# Designing a minibinder against Craniofacial development protein 2-like from Neoptera

Target sequence: MCKIRLKGKFQNYTIINVHAPTEESDPEEKERWYSEVESVYSKSPKGDIKFIIGDMNAKVGRESIYRPTIGCHSLHETSNDNGTRLIDLATSLGMVVGSTRFPHKNIHKITWVSADDVTRNQIDHVLIDGRHCSNLLDVRSRRGANIDSDHHLVVCKIRARISRYK

Starting binder: MKKYEEIEIIFTKNSLRINFSDGSSVEIIEDDKKYITIEFGKKKKKFKSKKFKIKFKLDGFEVEVEI

In silico complex, binder last:
């Protein structure tokens, strides 16, 4: 787990980069991991605009009961166990799952491909504080130049006011 | 009004890159041996995977990385 802080003009930006347990992981391990993420978020400066990004190992669906925490543009129709845990985290922290909010072709939603090329998932995500979600301009995946990786690149565009001095 | 800039964050399982509007970037990469390389401008630092905190300053901005 890595935390990056960018100095802004009026507010700073905290980006928490995470790597979640797999869907098949023990439920107690998942609970400990989500508790740790929540702790890192809570210890981050309250005035910062916060992002949680990374490999969530989570299928987030399109279920209307989770609106407005999720959008309607996920690759997947139905959330798996990690998906519901991620949605619950986002709800408890007042965040939205920004990676589900932008209409793109499926080739730009896929973040992971199985070794036999049969299964394609969207399991890498971008969460942003709901009060600041208008600063998230776009999220899409892009196949990287290195095809040895089973994960695609996720490209996230944000609008920010970075502090610069002379 | 206040000047906004567009920042690009690019990540995958083992790497994170932030591109700033002036063409500068910060990149963090974890290799197979759990070493972490951080690049900002021409500065490059490599760490074994353990807790550390580092601050970069370049041409009027500041980036802080914590593992």
């Amino acid at each position: 787990m890595c935390k990056i802080r960018l100095k802004g003009k009026f507010q700073n930006y905290t980006i928490i980069n995470v790597h979640a347990p797999t869907e098949e992981s023990d439920p107690e391990e998942k609970e400990r991991w989500y508790s740790e993420v929540e702790s890192v978020y809570s210890k981050s400066p309250k005035g910062d605009i916060k992002f949680i990004i990374g490999d969530m190992n989570a299928k987030v669906g399109r279920e209307s009961i989770y609106r407005p925490t999720i959008g309607c543009h996920s690759l997947h129709e139905t959330s798996n166990d990690n998906g519901t845990r991620l949605i619950d985290l986002a709800t408890s922290l007042g965040m939205v799952v920004g990676s589900t909010r932008f209409p793109h072709k499926n080739i730009h939603k896929i973040t992971w491909v199985s070794a036999d090329d049969v299964t394609r998932n969207q399991i890498d995500h971008v969460l942003i504080d709901g009060r600041h979600c208008s600063n998230l301009l776009d999220v899409r995946s892009r196949r990287g130049a290195n095809i040895d990786s089973d994960h695609h690149l996720v490209v996230c565009k944000i609008r920010a006011r970075i502090s610069r001095y002379k | 009004m206040k000047k906004y800039e567009e920042i690009e964050i690019i990540f995958t399982k083992n790497s994170l890159r932030i591109n700033f509007s002036d063409g500068s970037s910060v990149e963090i990469i974890e290799d197979d041996k759990k070493y972490i390389t951080i690049e900002f401008g021409k500065k490059k630092k490599k760490f074994k995977s353990k807790k550390f905190k580092i601050k970069f300053k370049l041409d009027g901005f500041e980036v802080e990385v914590e593992i």

Nothing here is measured in the laboratory: all structures and effects on binding are computed predictions.

## Methionine in place of Glu6, leucine in place of Glu64

Q: The binder's Glu6 rests against target Leu137 and Lys157, and its Glu64 forms a backbone hydrogen bond with target Arg5. What happens when both lose their charge?

A: Predicted binding is unchanged, so the starting design remains the running best. Both replacements keep these contacts, suggesting that neither charge is essential.

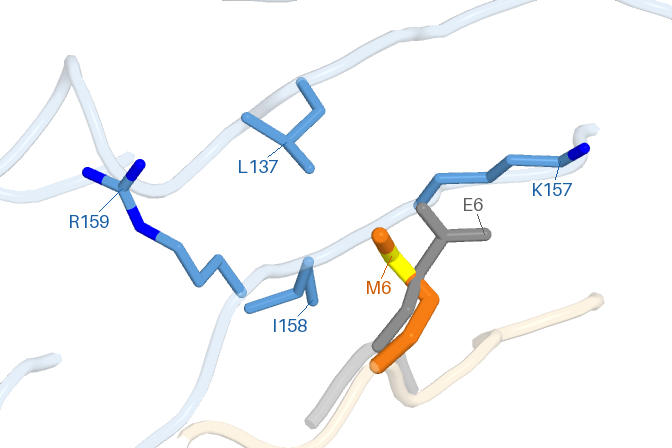
Methionine in place of Glu6 near Leu137 and Lys157, with the old side chain gray, the new one orange and target residues blue. Here and below, any dashes link polar atoms that lie close in one sampled model; the description keeps to bonds found in a majority of the models.

## Serine in place of Ile7, arginine in place of Lys13

Q: Ile7 touches the target's Ile158, Ala160 and Ile162, while Lys13 meets its His19 and His151. How does this variant fare?

A: It is predicted to bind about as well and is not kept. Ser7 retains only Ile158, whereas Arg13 hydrogen-bonds to both histidines and forms a salt bridge with target Asp55. Loss and gain may cancel.

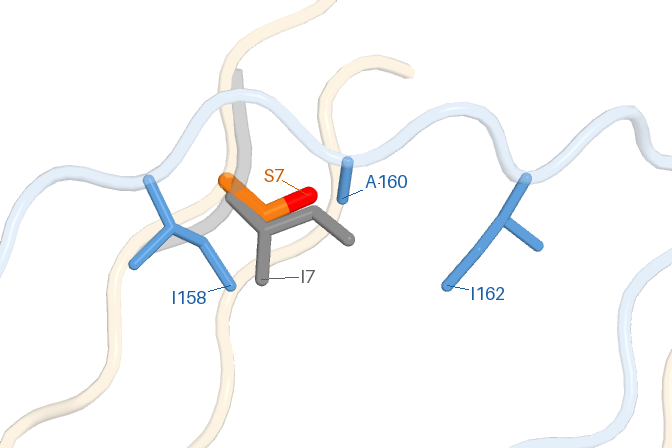
Serine in place of Ile7, beside target Ile158, Ala160 and Ile162.

## Phenylalanine in place of Tyr4, tryptophan in place of Ile67

Q: Tyr4 lies along target Arg159, Ala160 and Arg161, and Ile67 touches target Cys2. What do these aromatic replacements do?

A: Predicted affinity holds steady, and neither mutation is kept. Both residues retain their partners, so the tyrosine hydroxyl appears dispensable.

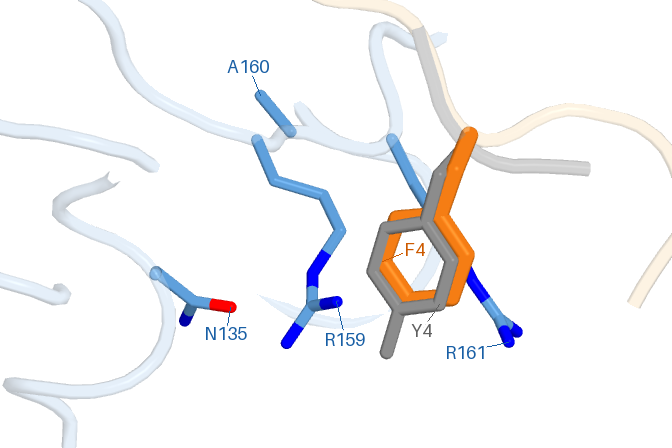
Phenylalanine in place of Tyr4, beside target Arg159, Ala160 and Arg161.

## Methionine in place of Phe11, valine in place of Ile67

Q: Phe11 sits among the target's Ile53, Gly54, Val126 and Val154, and Ile67 meets its Cys2. What follows from shrinking both?

A: Predicted binding barely moves, and the running best stands. Met11 loses Gly54 and Val126 but keeps Ile53 and a backbone bond to Val154, which may suffice. Val67 still reaches Cys2.

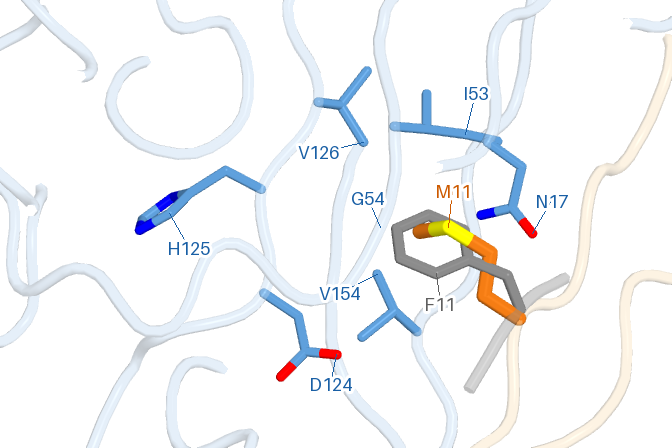
Methionine in place of Phe11, near target Ile53, Gly54, Val126 and Val154.

## Leucine in place of Ile10, isoleucine in place of Val63

Q: Ile10 covers target Leu153 and Val155, and Val63 touches target Leu6. Does reshaping these side chains matter?

A: The variant is an equivalent predicted binder and is set aside. Both replacements meet the same hydrophobic partners, probably because their chemistry is so similar.

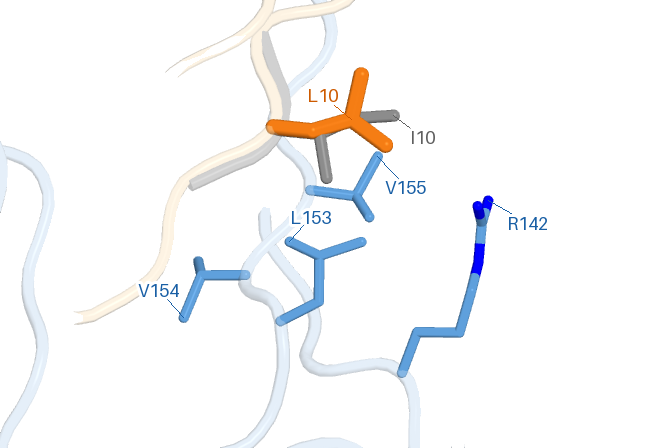
Leucine in place of Ile10, beside target Leu153 and Val155.

## Valine in place of Tyr4, glutamate in place of Asp59

Q: Tyr4 spans target Arg159 to Arg161, while Asp59 only grazes target Tyr165. What do a smaller residue and a longer acid bring?

A: Predicted binding is unchanged, and neither is kept. Val4 shifts to target Ile162, forming a backbone bond, and Glu59 pairs with target Arg164. These contacts may offset those the ring made.

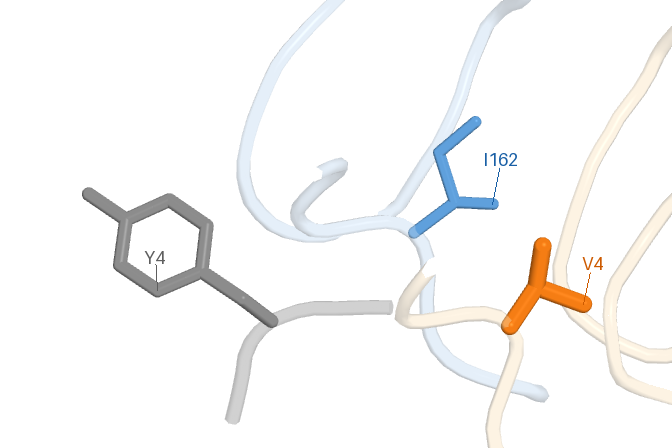
Valine in place of Tyr4 near target Ile162, with the old binder overlaid on the new pose.

## Glutamine in place of Ile7, leucine in place of Ile67

Q: Ile7 contacts target Ile158, Ala160 and Ile162, and Ile67 contacts target Cys2. How does this pair of mutations compare?

A: Expected affinity is about level, so the starting design stays. Gln7 still touches both isoleucines and hydrogen-bonds to the Ala160 backbone, which may compensate for its polarity. Leu67 keeps Cys2.

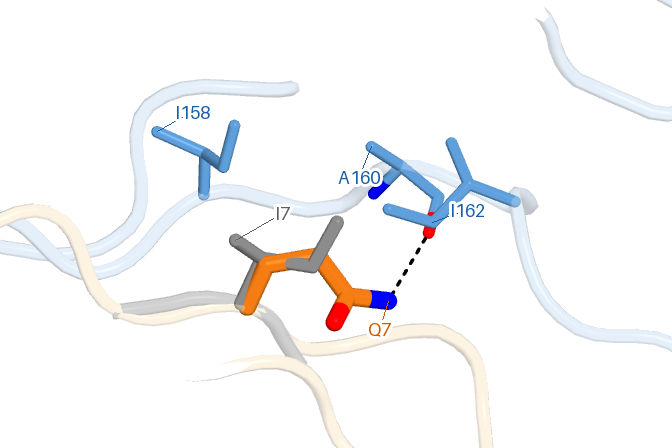
Glutamine in place of Ile7, beside target Ile158, Ala160 and Ile162.

## Glutamine in place of Met1, phenylalanine in place of Ile67

Q: The binder's Met1 has no lasting contact with the target, and its Ile67 touches target Cys2. What comes of changing both ends?

A: The variant is predicted to bind better and becomes the running best. Gln1 makes no stable contact, Phe67 still meets Cys2, and binder Lys3 now touches target Arg161. The ring may fit especially well, but the contacts do not explain the gain, and neither mutation is tested alone.

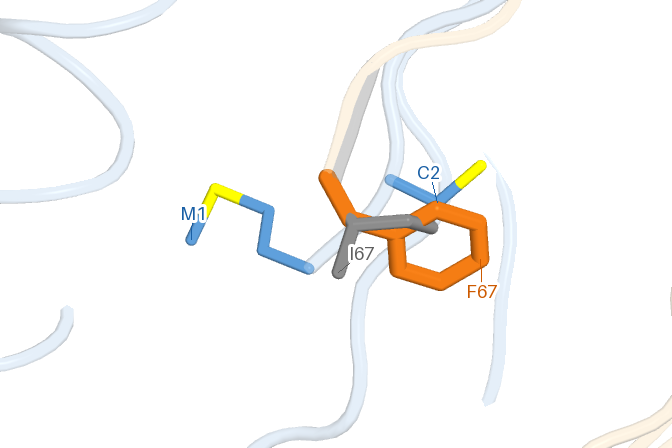
Phenylalanine in place of Ile67, beside target Met1 and Cys2.

## Tyrosine in place of Lys3, tyrosine in place of Val65

Q: Binder Lys3 lies against the like-charged target Arg161, and Val65 skims target Cys2, Lys3 and Ile4. What do two tyrosines do?

A: They are predicted to impair binding and are dropped. Tyr3 keeps Arg161 and Tyr65 meets Cys2 and Ile4, but binder Tyr4, Ile7 and Phe20 each lose a contact. The added bulk may disturb neighboring packing.

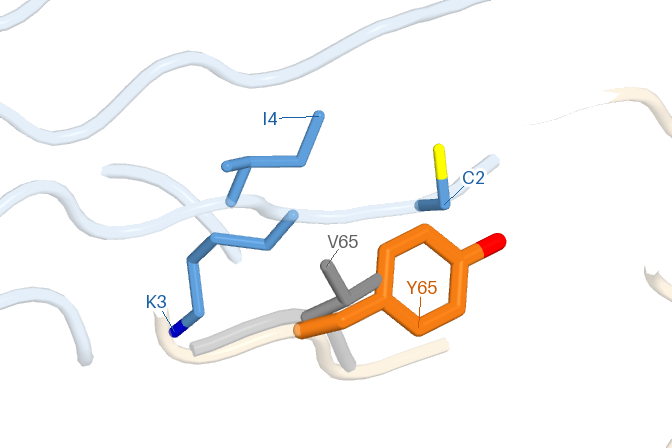
Tyrosine in place of Val65, beside target Cys2, Lys3 and Ile4.

## Valine in place of Ile9, glutamate in place of Phe11

Q: Ile9 touches target Ile15, and Phe11 contacts target Ile53, Gly54, Val126 and Val154. What results from trimming one and charging the other?

A: Predicted binding is essentially unchanged, and the running best stands. Val9 rests on target Cys156. Glu11 hydrogen-bonds to the target's Asp55 backbone, though it nears the like-charged Asp124. Both keep their backbone bonds, which may explain the tolerance.

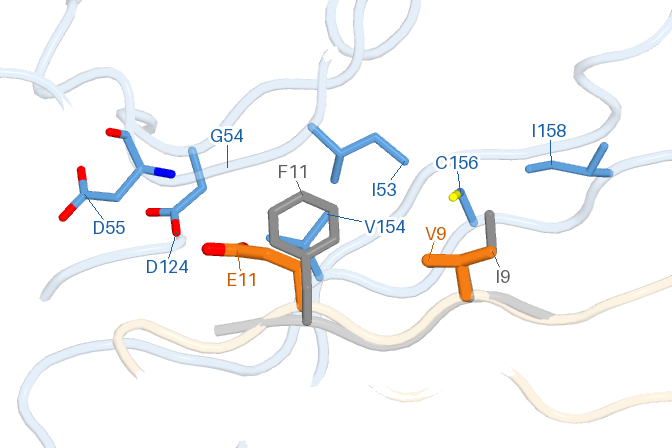
Glutamate in place of Phe11 and valine in place of Ile9, near target Ile53, Asp55, Asp124 and Cys156.

## Proline in place of Phe61, aspartate in place of Glu64

Q: Phe61 leans on target Ile162 and Arg164, and Glu64 bonds to the backbone of target Arg5. How do smaller residues perform?

A: The variant is predicted to bind comparably and is not kept. These contacts all survive, suggesting that neither site needs its original side chain.

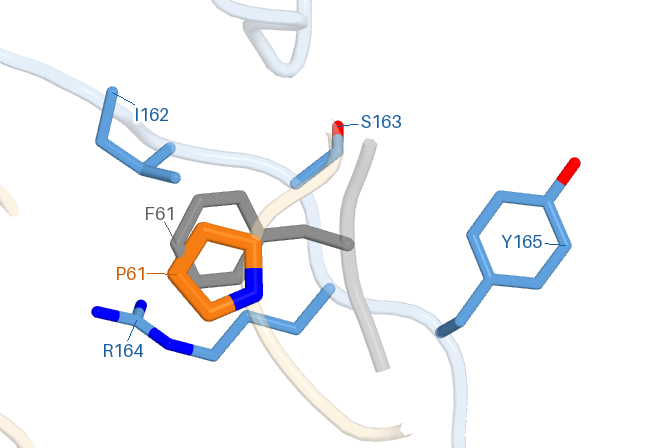
Proline in place of Phe61, beside target Ile162 and Arg164.

## Tryptophan in place of Tyr4, isoleucine in place of Glu6

Q: Tyr4 contacts target Arg159 to Arg161, and Glu6 contacts target Leu137. What is the effect of making both more hydrophobic?

A: Predicted affinity stays similar, and neither mutation is kept. Trp4 moves to target Ile162 and Arg164. Ile6 takes over binder Glu5's backbone bond to target Ala160 and reaches target Leu6, Tyr13 and Ile158. The strand apparently slips into a comparable arrangement.

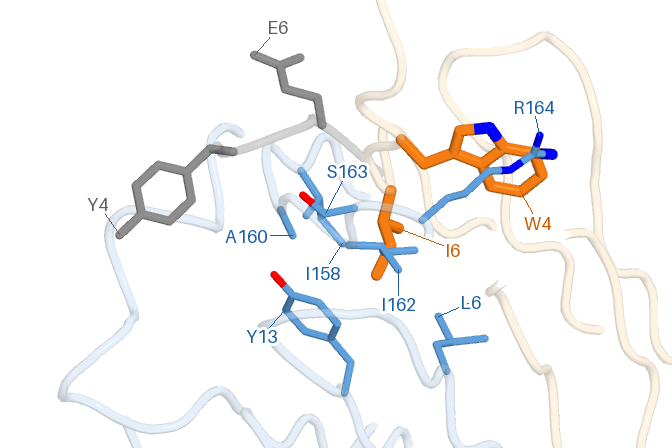
Isoleucine in place of Glu6 and tryptophan in place of Tyr4 near target Ile158, Ala160 and Arg164, with the old binder overlaid on the new pose.

## Asparagine in place of Lys13, phenylalanine in place of Val63

Q: Lys13 touches target His19 and His151, and Val63 touches target Leu6. What happens when one shortens and the other grows?

A: Predicted binding is unchanged, leaving the running best intact. Asn13 trades His19 for a hydrogen bond to target Ser149, and Phe63 keeps Leu6. Both sites seem accommodating.

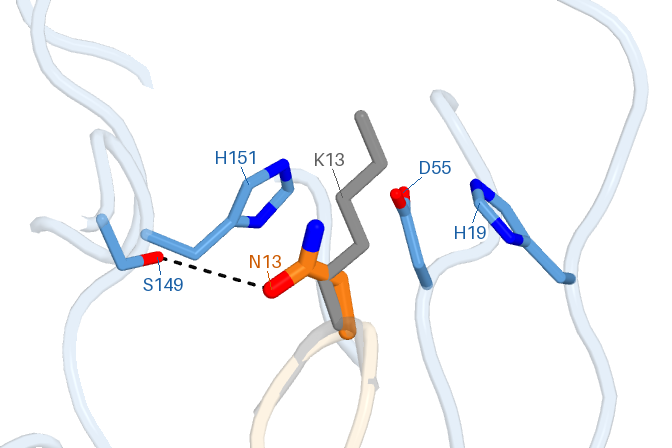
Asparagine in place of Lys13, near target His19, Ser149 and His151.

## Valine in place of Ile7, aspartate in place of Glu8

Q: Ile7 meets target Ile158, Ala160 and Ile162, while Glu8 rests on target Val155. Does shortening both make a difference?

A: The variant is a similar predicted binder and is set aside. Val7 keeps only Ile158, but Asp8 forms a salt bridge with target Lys157, possibly balancing the lost packing.

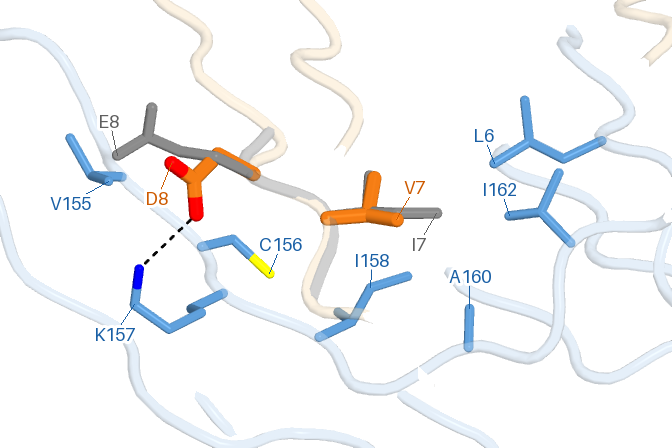
Valine in place of Ile7 and aspartate in place of Glu8, near target Val155, Lys157 and Ile158.

## Proline in place of Glu6, glutamine in place of Ile28

Q: Glu6, in the binder's first strand, touches target Leu137, and Ile28, in its third, touches target Ile4. How does the variant compare?

A: Predicted binding is reduced, so it is dropped. Pro6 only brushes Leu137, and Gln28 moves to target Cys2. Proline lacks a backbone NH and may distort the strand, while glutamine gives up a hydrophobic contact. Either could be responsible.

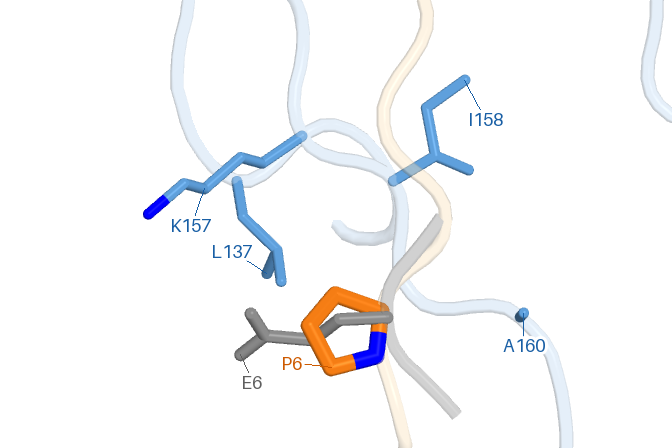
Proline in place of Glu6, near target Leu137, Lys157 and Ile158.

## Tyrosine in place of Ile9, lysine in place of Val65

Q: Ile9 touches target Ile15 and bonds to the target's Cys156 backbone, while Val65 grazes target Cys2 to Ile4. What do longer side chains bring?

A: The variant is predicted to bind far worse and is discarded. Tyr9 adds target Phe51 and Ile158 to its neighbors, and Lys65 reaches target Met1. The ring may crowd a hydrophobic site that tolerates valine, or the charge may be ill-suited near Ile4.

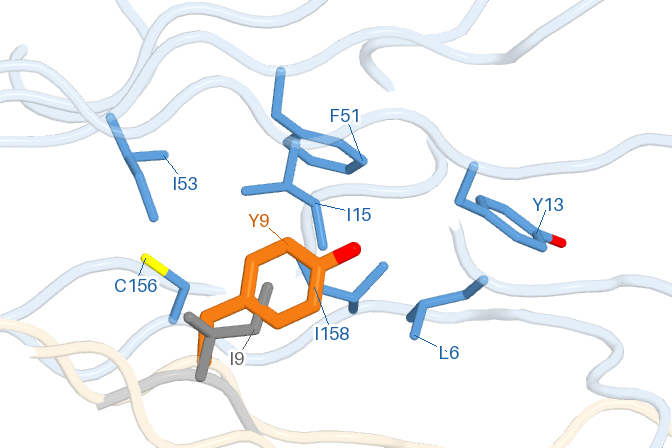
Tyrosine in place of Ile9, among target Ile15, Phe51, Cys156 and Ile158.

## Leucine in place of Lys3, phenylalanine in place of Ile10

Q: Binder Lys3 sits against target Arg161, and Ile10 covers target Leu153 and Val155. What do these hydrophobic replacements do?

A: Together they are expected to enhance affinity, and both join Gln1 and Phe67 in the running best. Leu3 touches target Tyr165 and forms a backbone bond with target Ile162, while Phe10 keeps both partners. Relieved charge repulsion, longer strand pairing or broader packing could contribute, though the mutations' effects cannot be separated.

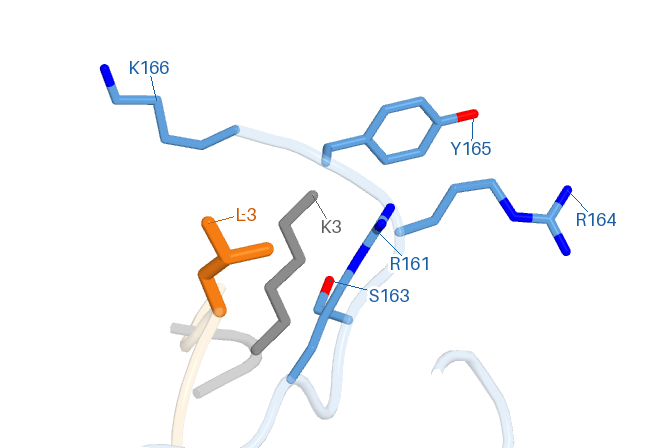
Leucine in place of Lys3, near target Arg161 and Tyr165.

## Tyrosine in place of Phe61, lysine in place of Glu62

Q: Phe61 now contacts target Leu6, Gly8 and Ala160, and Glu62 forms a salt bridge with target Lys7. What follows from adding a hydroxyl and reversing a charge?

A: The variant is a poorer predicted binder and is not kept. Tyr61 moves to target Ile162 and Arg164, Lys62 loses the salt bridge, and binder Leu3 loses its contacts. Placing lysine beside lysine is a plausible cause, but Tyr61 may contribute.

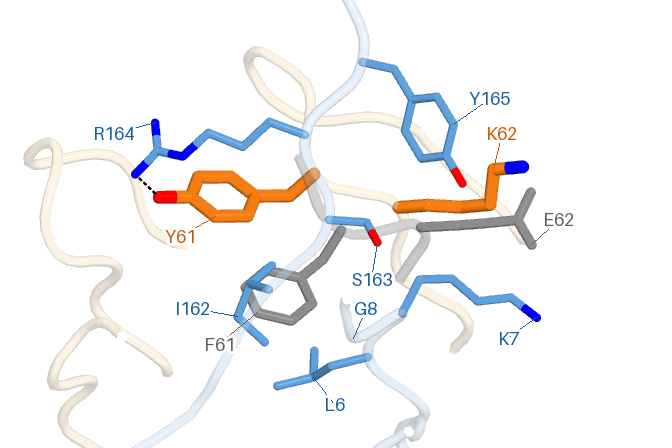
Tyrosine in place of Phe61 and lysine in place of Glu62, near target Leu6, Lys7, Ile162 and Arg164.

## The overall best design

The best design has glutamine in place of Met1, leucine in place of Lys3, and phenylalanine in place of both Ile10 and Ile67. It is predicted to bind far better than the starting design, with a confidently modelled interface.

Final binder: QKLYEEIEIFFTKNSLRINFSDGSSVEIIEDDKKYITIEFGKKKKKFKSKKFKIKFKLDGFEVEVEF

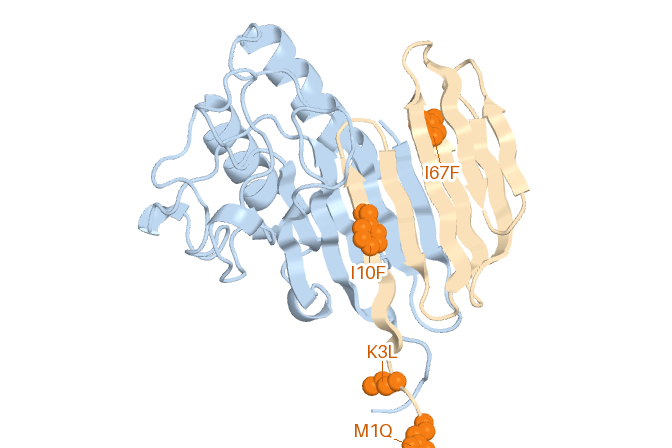
The final complex, with the target pale blue, the binder pale orange and the changed side chains as orange spheres.

## What this target wants from a binder

The predictions favor two strands that pair with the target's backbone. Binder positions 3, 5, 7, 9 and 11 bond along target Ile162 to Val154, and positions 62, 64 and 66 along target Lys7 to Lys3.

Around that framework, they favor aliphatic residues at 9, 28 and 65, facing target Ile15 and Ile4, and an acid at 62, facing target Lys7. Leucine at 3 and phenylalanine at 10 and 67 suit the target's Tyr165, Leu153 and Val155, and Cys2, respectively. Positions 4, 7, 11, 13, 63 and 64 tolerate varied side chains.

The mutations to avoid are proline at 6, glutamine at 28, tyrosine at 3, 9, 61 or 65, and lysine at 62 or 65. Each appears only within a pair predicted to bind worse, so individual blame remains uncertain.